# Shaping a nanobody against the thioesterase THEM4

The target was acyl-coenzyme A thioesterase THEM4 from Lachnospiraceae, or possibly a single domain of it.

Target sequence: MTEKVQFKHCFVCGPENPIGLHVPIEEGDKKAWCRWTAGEDFAGYTNVLHGGIMASIMDDLMAHATYSLGIEVVTAHLEMDYKSPAYIGDELDCEAHVTDVGKGRSMRLEGTIYCGDRLVVQARSVMVIVAHFGEDKK

Starting nanobody: QVQLQESGGGLVQAGGSLRLSCAASGYLESFSRVGWYRQAPGKEREFVAAIYISGSTEYADSVKGRFTISRDNAKNTVYLQMNSLKPEDTAVYYCAAGRFPYLRKEYWGQGTQVTVSS

Here is the predicted structure of the unmutated complex.
């Protein structure tokens, strides 16, 4: 069994961050996903979820999508296309997956956020490999 | 309610081509991924190709270079162009649509038979 990578104070998924989103992220082979309900404290304009909160969720999901490859990444580029608004109380279905495992140190990913059948966000990123889990001696 | 209907199957000689269509009664944009799968008699269903809402594609190794998946958003339809067909490609081909959290519960078409004679 591979030990699960966990960053306890991550703003998005960290269980020990008292001001964090506490998103329960699930992982598969080169993919990650979550379901999260937009809380009142994360509003931008009245009743509207802040777009930056959705960007933070996508960024973290895209990192989690790489963990099955045994790597740790940092974000070099993130694009967010906001297709429709998300509102406080919306239940968001979020996913990310690796689209290109290139040569060298970079990778490409994509992701989406839906509320029911409505596309809220379409995203893509470039991640840079900064470490390999399991190859470190100590 | 989304319903998927495959068409374009049939009998073709080895080396020939077919184009399969998957038409949806609902909006295909409500799904992050649409794919083609196939099942030959006595075998398990296997992945063939998929296209994401972004336009990114995935292919099984056995069909790379011979099959091309595409989508036409205006017609709400996904296509599978199958070239250089081999007898090993004989199967029932299924279209499926889903979202990542809902992949356990995907919408599936009824299937279309493709038979490649030698």
């Amino acid at each position: 069994m591979t030990e699960k990578v966990q960053f306890k104070h991550c703003f998005v998924c960290g269980p020990e961050n008292p001001i964090g989103l506490h998103v329960p992220i699930e992982e598969g082979d080169k993919k990650a996903w979550c379901r999260w309900t937009a809380g009142e404290d994360f509003a931008g304009y009245t009743n509207v979820l802040h777009g930056g909160i959705m960007a933070s969720i996508m960024d973290d999901l895209m990192a989690h999508a790489t963990y099955s490859l045994g790597i740790e990444v940092v974000t070099a580029h993130l694009e967010m296309d906001y297709k429709s608004p998300a509102y406080i109380g919306d239940e968001l279905d979020c996913e990310a997956h690796v689209t290109d495992v290139g040569k060298g140190r970079s990778m490409r990913l994509e992701g989406t956020i839906y509320c029911g059948d409505r596309l809220v966000v379409q995203a893509r990123s470039v991640m840079v490999i900064v470490a390999h889990f399991g190859e470190d001696k100590k | 309610q989304v319903q998927l209907q495959e068409s374009g199957g049939g009998l073709v000689q080895a080396g020939g081509s077919l184009r399969l269509s998957c038409a949806a009664s609902g909006y295909l944009e409500s799904f992050s991924r649409v794919g083609w799968y196939r099942q030959a008699p006595g075998k398990e269903r296997e992945f063939v190709a998929a296209i994401y809402i972004s336009g990114s594609t995935e292919y099984a190794d056995s069909v790379k270079g011979r099959f091309t998946i595409s989508r036409d958003n205006a017609k709400n339809t996904v296509y599978l162009q199958m070239n250089s067909l081999k007898p090993e490609d004989t199967a029932v081909y299924y279209c499926a649509a889903g979202r990542f959290p809902y992949l356990r519960k995907e919408y599936w078409g009824q299937g279309t038979q493709v038979t490649v004679s030698s």

The site lay mostly on the target's strands, where the rings of Trp33, His97 and Tyr114 sat among basic Lys31 and Arg35 and acidic Glu91, Asp93, Glu95 and Glu110. A nearby loop carried Gly116 and Asp117.

All structures here were modeled and all binding effects predicted from them, with nothing measured. Numbering runs sequentially along each chain rather than by an antibody scheme, and CDR1, CDR2 and CDR3 are the nanobody's binding loops. The starting nanobody could not be placed on the target with confidence.

## Design 1: Arg30

Arginine in place of Ser30, in CDR1, was computed to be favorable. The nanobody now had a credible pose, with Arg30 resting against the target's Asp117 and forming a salt bridge to it. A longer polar side chain probably helped by reaching this acidic loop. This became the working design.

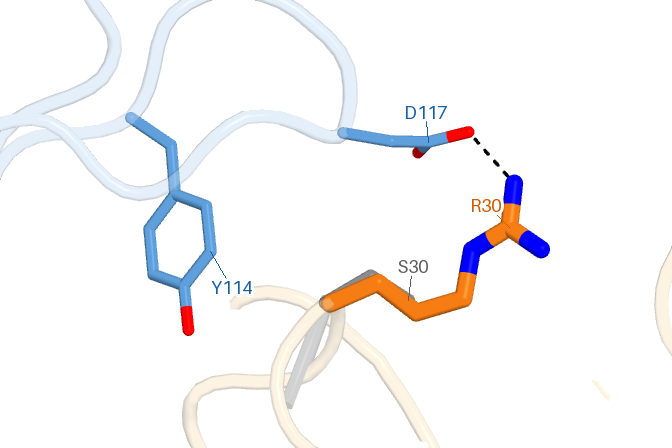
Arginine (orange) in place of Ser30 (gray), with the target's Tyr114 and Asp117 in blue. Dashes in these pictures mark polar contacts in a single prediction; the text follows the consensus of the predictions, so the two can differ.

## Design 2: Thr52

Threonine in place of Tyr52, in CDR2, was computed to be strongly unfavorable. The tyrosine had hydrogen-bonded to the target's Lys31 and leaned on its His97, whereas the variant had no reliable pose. Threonine was probably too short to replace a ring lying against histidine. Tyr52 stayed.

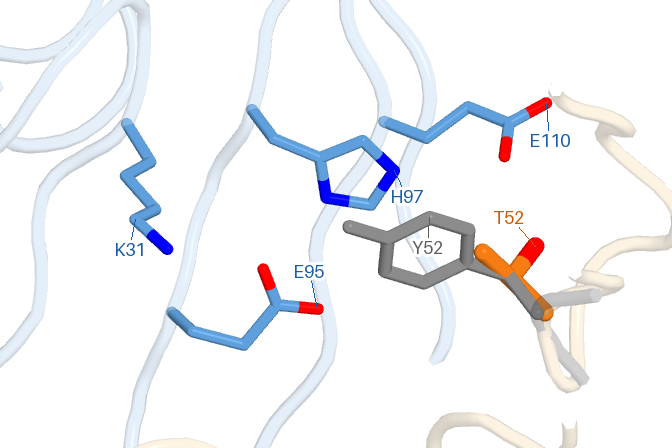
Threonine in place of Tyr52, with the target's Lys31, Glu95, His97 and Glu110.

## Design 3: Lys30 and His31

Lysine in place of Arg30 and histidine in place of Phe31 were together computed to be highly unfavorable, and neither was kept. Arg30 had paired with the target's Asp117, and Phe31 had grazed its Tyr114. Afterward the binder's position was uncertain. Keeping a positive charge was not enough in this CDR1 pair, though either substitution could have caused the loss.

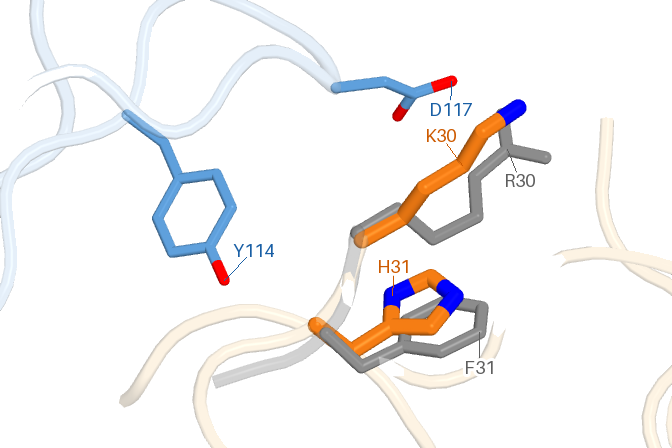
Lysine in place of Arg30 and histidine in place of Phe31, with the target's Tyr114 and Asp117.

## Design 4: Ala101 and Arg102

In CDR3, alanine in place of Pro101 with arginine in place of Tyr102 was computed to be favorable, and both joined the working design. The old residues had packed against the target's Trp33, with Tyr102 also hydrogen-bonding to the backbone of its Arg35. The new ones only brushed Trp33, and Ala101 lightly touched the target's Glu95. The binder's Glu58 also lost a salt bridge to the target's Lys31. These sparser contacts did not explain the gain.

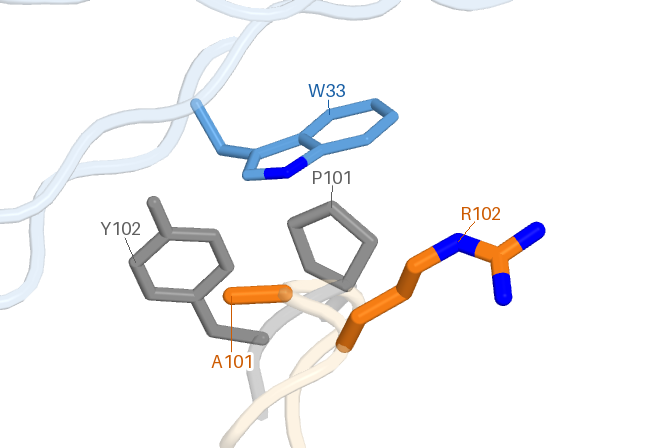
Alanine in place of Pro101 and arginine in place of Tyr102 near the target's Trp33, with the old binder laid onto the new pose.

## Design 5: Asp33 and Tyr58

Aspartate in place of the binder's Arg33 (CDR1), plus tyrosine in place of Glu58 (CDR2), was computed to be strongly unfavorable. Arg33 had sat near the target's like-charged Lys31, while Glu58 had skimmed that lysine and the target's His97. Reversing the charge might have relieved repulsion, yet no dependable pose remained. The contacts offered no clear cause, and the pair was dropped.

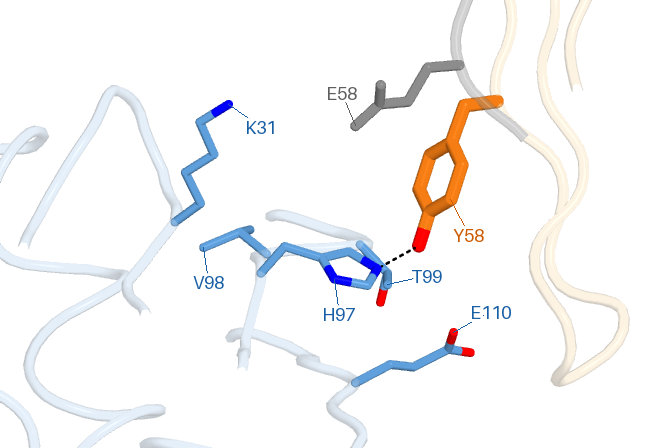
Tyrosine in place of Glu58, with target residues including Lys31, His97 and Thr99.

## Design 6: Tyr30

Tyrosine in place of Arg30 was computed to be unfavorable by a wide margin. Without the arginine's packing and salt bridge to the target's Asp117, the nanobody had no convincing placement. A stiff, bulky ring may have suited this loop less than a flexible polar chain did. The working design kept Arg30.

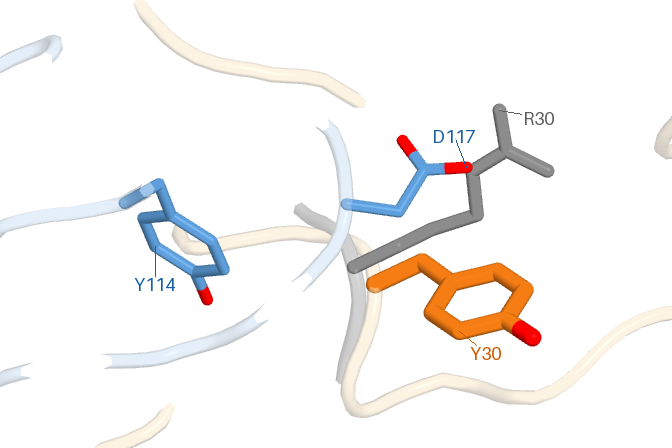
Tyrosine in place of Arg30, with the target's Tyr114 and Asp117.

## Design 7: Gly54 and Gln101

Glycine in place of Ser54 (CDR2) and glutamine in place of Ala101 (CDR3) were computed to be roughly neutral together. Glycine gave up serine's hydrogen bond to the target's Glu110, while glutamine pressed more fully against its Trp33. Elsewhere, the binder's Tyr52 gained a hydrogen bond to the target's Lys31, and the binder's Ser56 hydrogen-bonded to His97 and packed against Thr99 on the target. Gains and losses may have canceled, and neither substitution was carried forward.

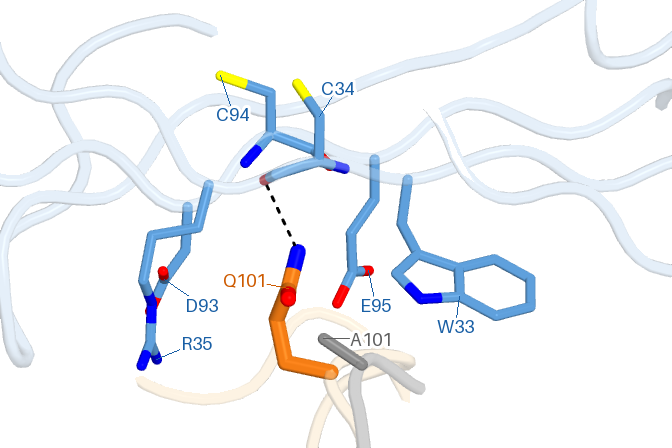
Glutamine in place of Ala101, with target residues including Trp33, Arg35, Asp93 and Glu95.

## Design 8: Tyr32

In CDR1, tyrosine in place of Ser32 was computed to be highly unfavorable. Serine had hydrogen-bonded to the target's Glu95, and the variant could not be positioned reliably. Tyrosine also has a hydroxyl, but holds it at the end of a large ring that probably did not fit here. Ser32 was retained.

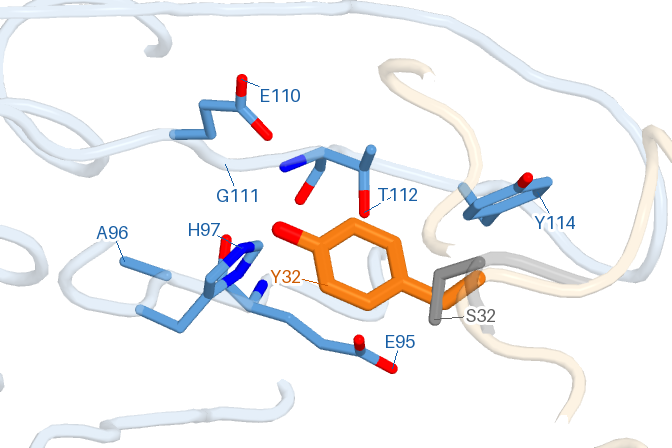
Tyrosine in place of Ser32, with the variant laid onto the earlier pose near the target's Glu95, His97, Thr112 and Tyr114.

## Design 9: Ile32

Isoleucine in place of Ser32 was computed to be strongly unfavorable and was discarded. No trustworthy pose emerged. Isoleucine's branched hydrocarbon cannot replace serine's hydrogen bond to the target's Glu95. Taken with the tyrosine result, this suggested that the position needed a compact hydrogen-bond donor.

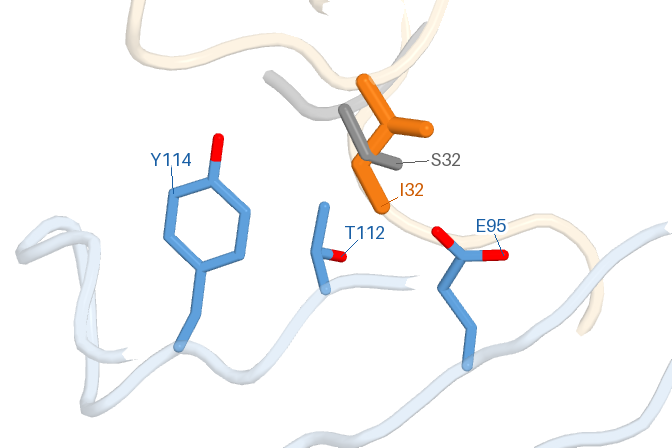
Isoleucine in place of Ser32, with the target's Glu95, Thr112 and Tyr114.

## Design 10: Ile31

With isoleucine in place of Phe31, the effect was computed to be very unfavorable. This CDR1 ring had made only glancing contact with the target's Tyr114, too little to explain why the pose became uncertain. Phenylalanine may instead have supported the shape of its own loop. It remained in the working design.

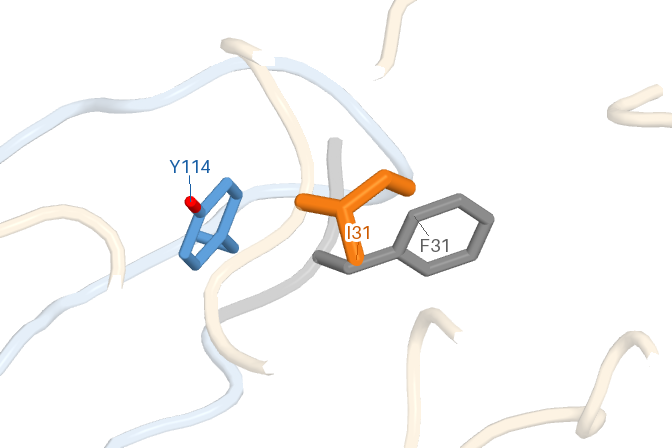
Isoleucine in place of Phe31, with the target's Tyr114.

## Design 11: Arg53

Arginine in place of Ile53, in CDR2, was computed to be sharply unfavorable. Isoleucine had lightly touched the target's Thr112, Tyr114, Leu119 and Gln122, and arginine left no credible pose. That uncharged, partly hydrophobic patch plausibly had little room or compensation for a long, charged side chain. Ile53 stayed.

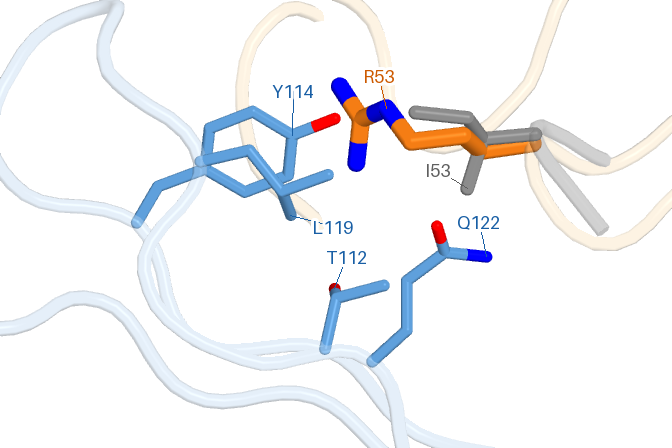
Arginine in place of Ile53, with the variant laid onto the earlier pose near the target's Thr112, Tyr114, Leu119 and Gln122.

## Design 12: Ile100 and Glu104

Isoleucine in place of Phe100 and glutamate in place of Arg104, both in CDR3, were computed to be favorable and entered the working design. Phe100 had packed against the target's Lys31, Trp33 and Glu95. Isoleucine lay against Lys31, Glu95 and His97, keeping the backbone hydrogen bond to Glu95.

Arg104 had merely grazed the target's Trp33, whereas glutamate formed a salt bridge with its Arg35. Better charge matching was a likely contributor, though this design could not separate the substitutions.

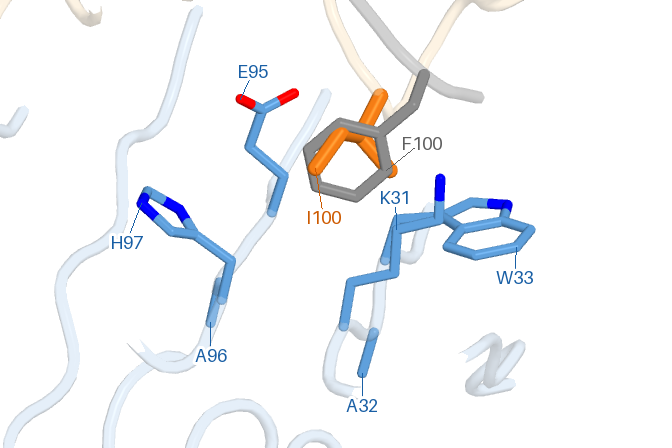
Isoleucine in place of Phe100, with target residues including Lys31, Trp33, Glu95 and His97.

## Design 13: Pro103

Proline in place of Leu103 was computed to be favorable. Leucine had made no consistent contact, but proline settled against the target's Trp33. Elsewhere in CDR3, Arg99 gained a salt bridge to the target's Asp117, and Arg102 packed against its Arg35. Proline sits well on aromatic rings and restricts the backbone, so it may have both added contact and steadied the loop. It was carried forward.

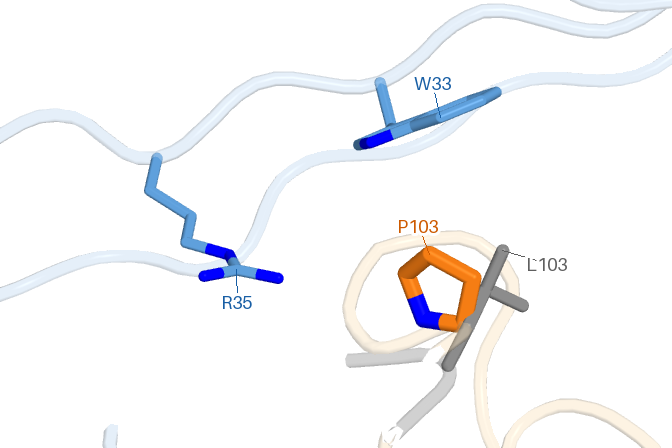
Proline in place of Leu103, with the target's Trp33 and Arg35.

## Design 14: Gln30 and Asn32

Glutamine in place of Arg30, with asparagine in place of Ser32, was computed to be about neutral. Gln30 still rested on the target's Asp117, without the salt bridge. Asn32 kept the hydrogen bond to the target's Glu95 and added packing against it and Thr112. Meanwhile, the binder's Lys105 gained a salt bridge to Asp117, and its Ile100 and Pro103 lost their packing against the target's His97 and Trp33, respectively.

A charge at position 30 thus appeared dispensable in this setting, perhaps because other contacts compensated. The working design was unchanged.

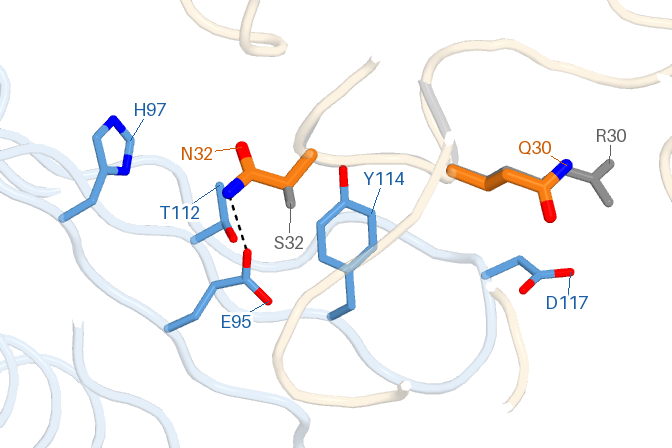
Glutamine in place of Arg30 and asparagine in place of Ser32, with target residues including Glu95, Thr112 and Asp117.

## Design 15: Ile104

Isoleucine in place of Glu104 was computed to be unfavorable. The salt bridge to the target's Arg35 disappeared, and isoleucine found no lasting partner. The binder's Ile100 also lost packing against the target's Trp33, as did Ala101 against the target's Asp93. This suggested that the charge pair helped hold CDR3 on the strands. Glu104 was kept.

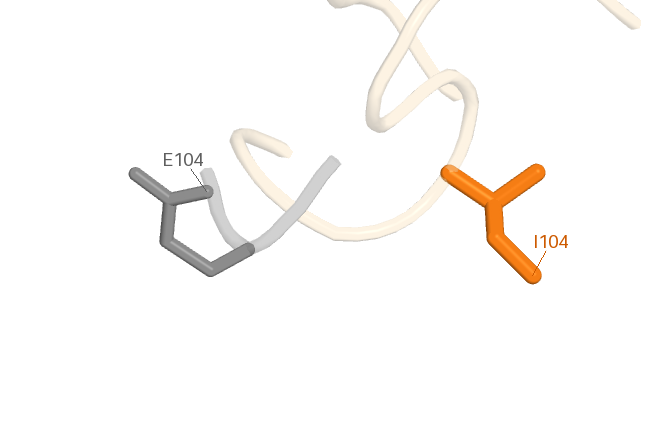
Isoleucine in place of Glu104, with the old binder laid onto the new pose and no target residue near enough to draw.

## Design 16: Trp52

Tryptophan in place of Tyr52 was computed to be essentially neutral. Each ring packed against the target's His97, and the larger one brought no clear advantage. Given the threonine result, an aromatic surface seemed to matter more than its exact identity. Tyr52 remained.

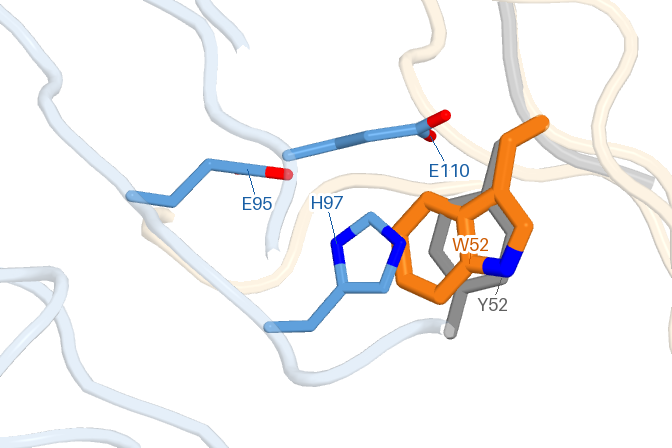
Tryptophan in place of Tyr52, with the target's Glu95, His97 and Glu110.

## What this target wants from a binder

The best overall was design 13, which carried Arg30, Ile100, Ala101, Arg102, Pro103 and Glu104. It was computed to be far more favorable than the start, with a confidently predicted interface.

Final nanobody: QVQLQESGGGLVQAGGSLRLSCAASGYLERFSRVGWYRQAPGKEREFVAAIYISGSTEYADSVKGRFTISRDNAKNTVYLQMNSLKPEDTAVYYCAAGRIARPEKEYWGQGTQVTVSS

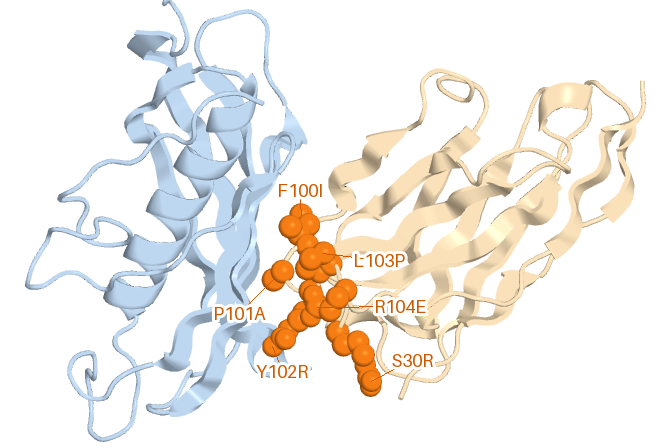
The final complex, with the target in pale blue, the binder in pale orange and side chains that differ from the start as orange spheres.

The predictions favored a CDR3 that matched the site's charges. The binder's Arg99 formed salt bridges with the target's Asp93 and Asp117, Arg102 with its Glu91 and Asp93, and Glu104 with its Arg35. Among these charges, nonpolar Ile100, Ala101 and Pro103 covered the target's Trp33, while the backbone at positions 100 and 101 hydrogen-bonded to its Glu95.

In CDR1, they favored a long polar side chain at position 30 reaching the target's Asp117, phenylalanine at 31, and a compact donor at 32 for the target's Glu95. Arg30 and Ser32 served, and glutamine and asparagine were tolerated as a pair. In CDR2, they favored an aromatic ring at 52 against the target's His97 and isoleucine over arginine at 53, with Ser54 and Ser56 hydrogen-bonding to the target's Glu110.

The predictions argued against tyrosine at binder position 30, replacing Phe31, bulky or hydrophobic residues at 32, shrinking 52 to threonine, and trading the acid at 104 for a hydrocarbon. They also favored caution with lightly engaged residues: Phe31 and Ile53 hardly met the target, yet replacing either was computed to be strongly unfavorable.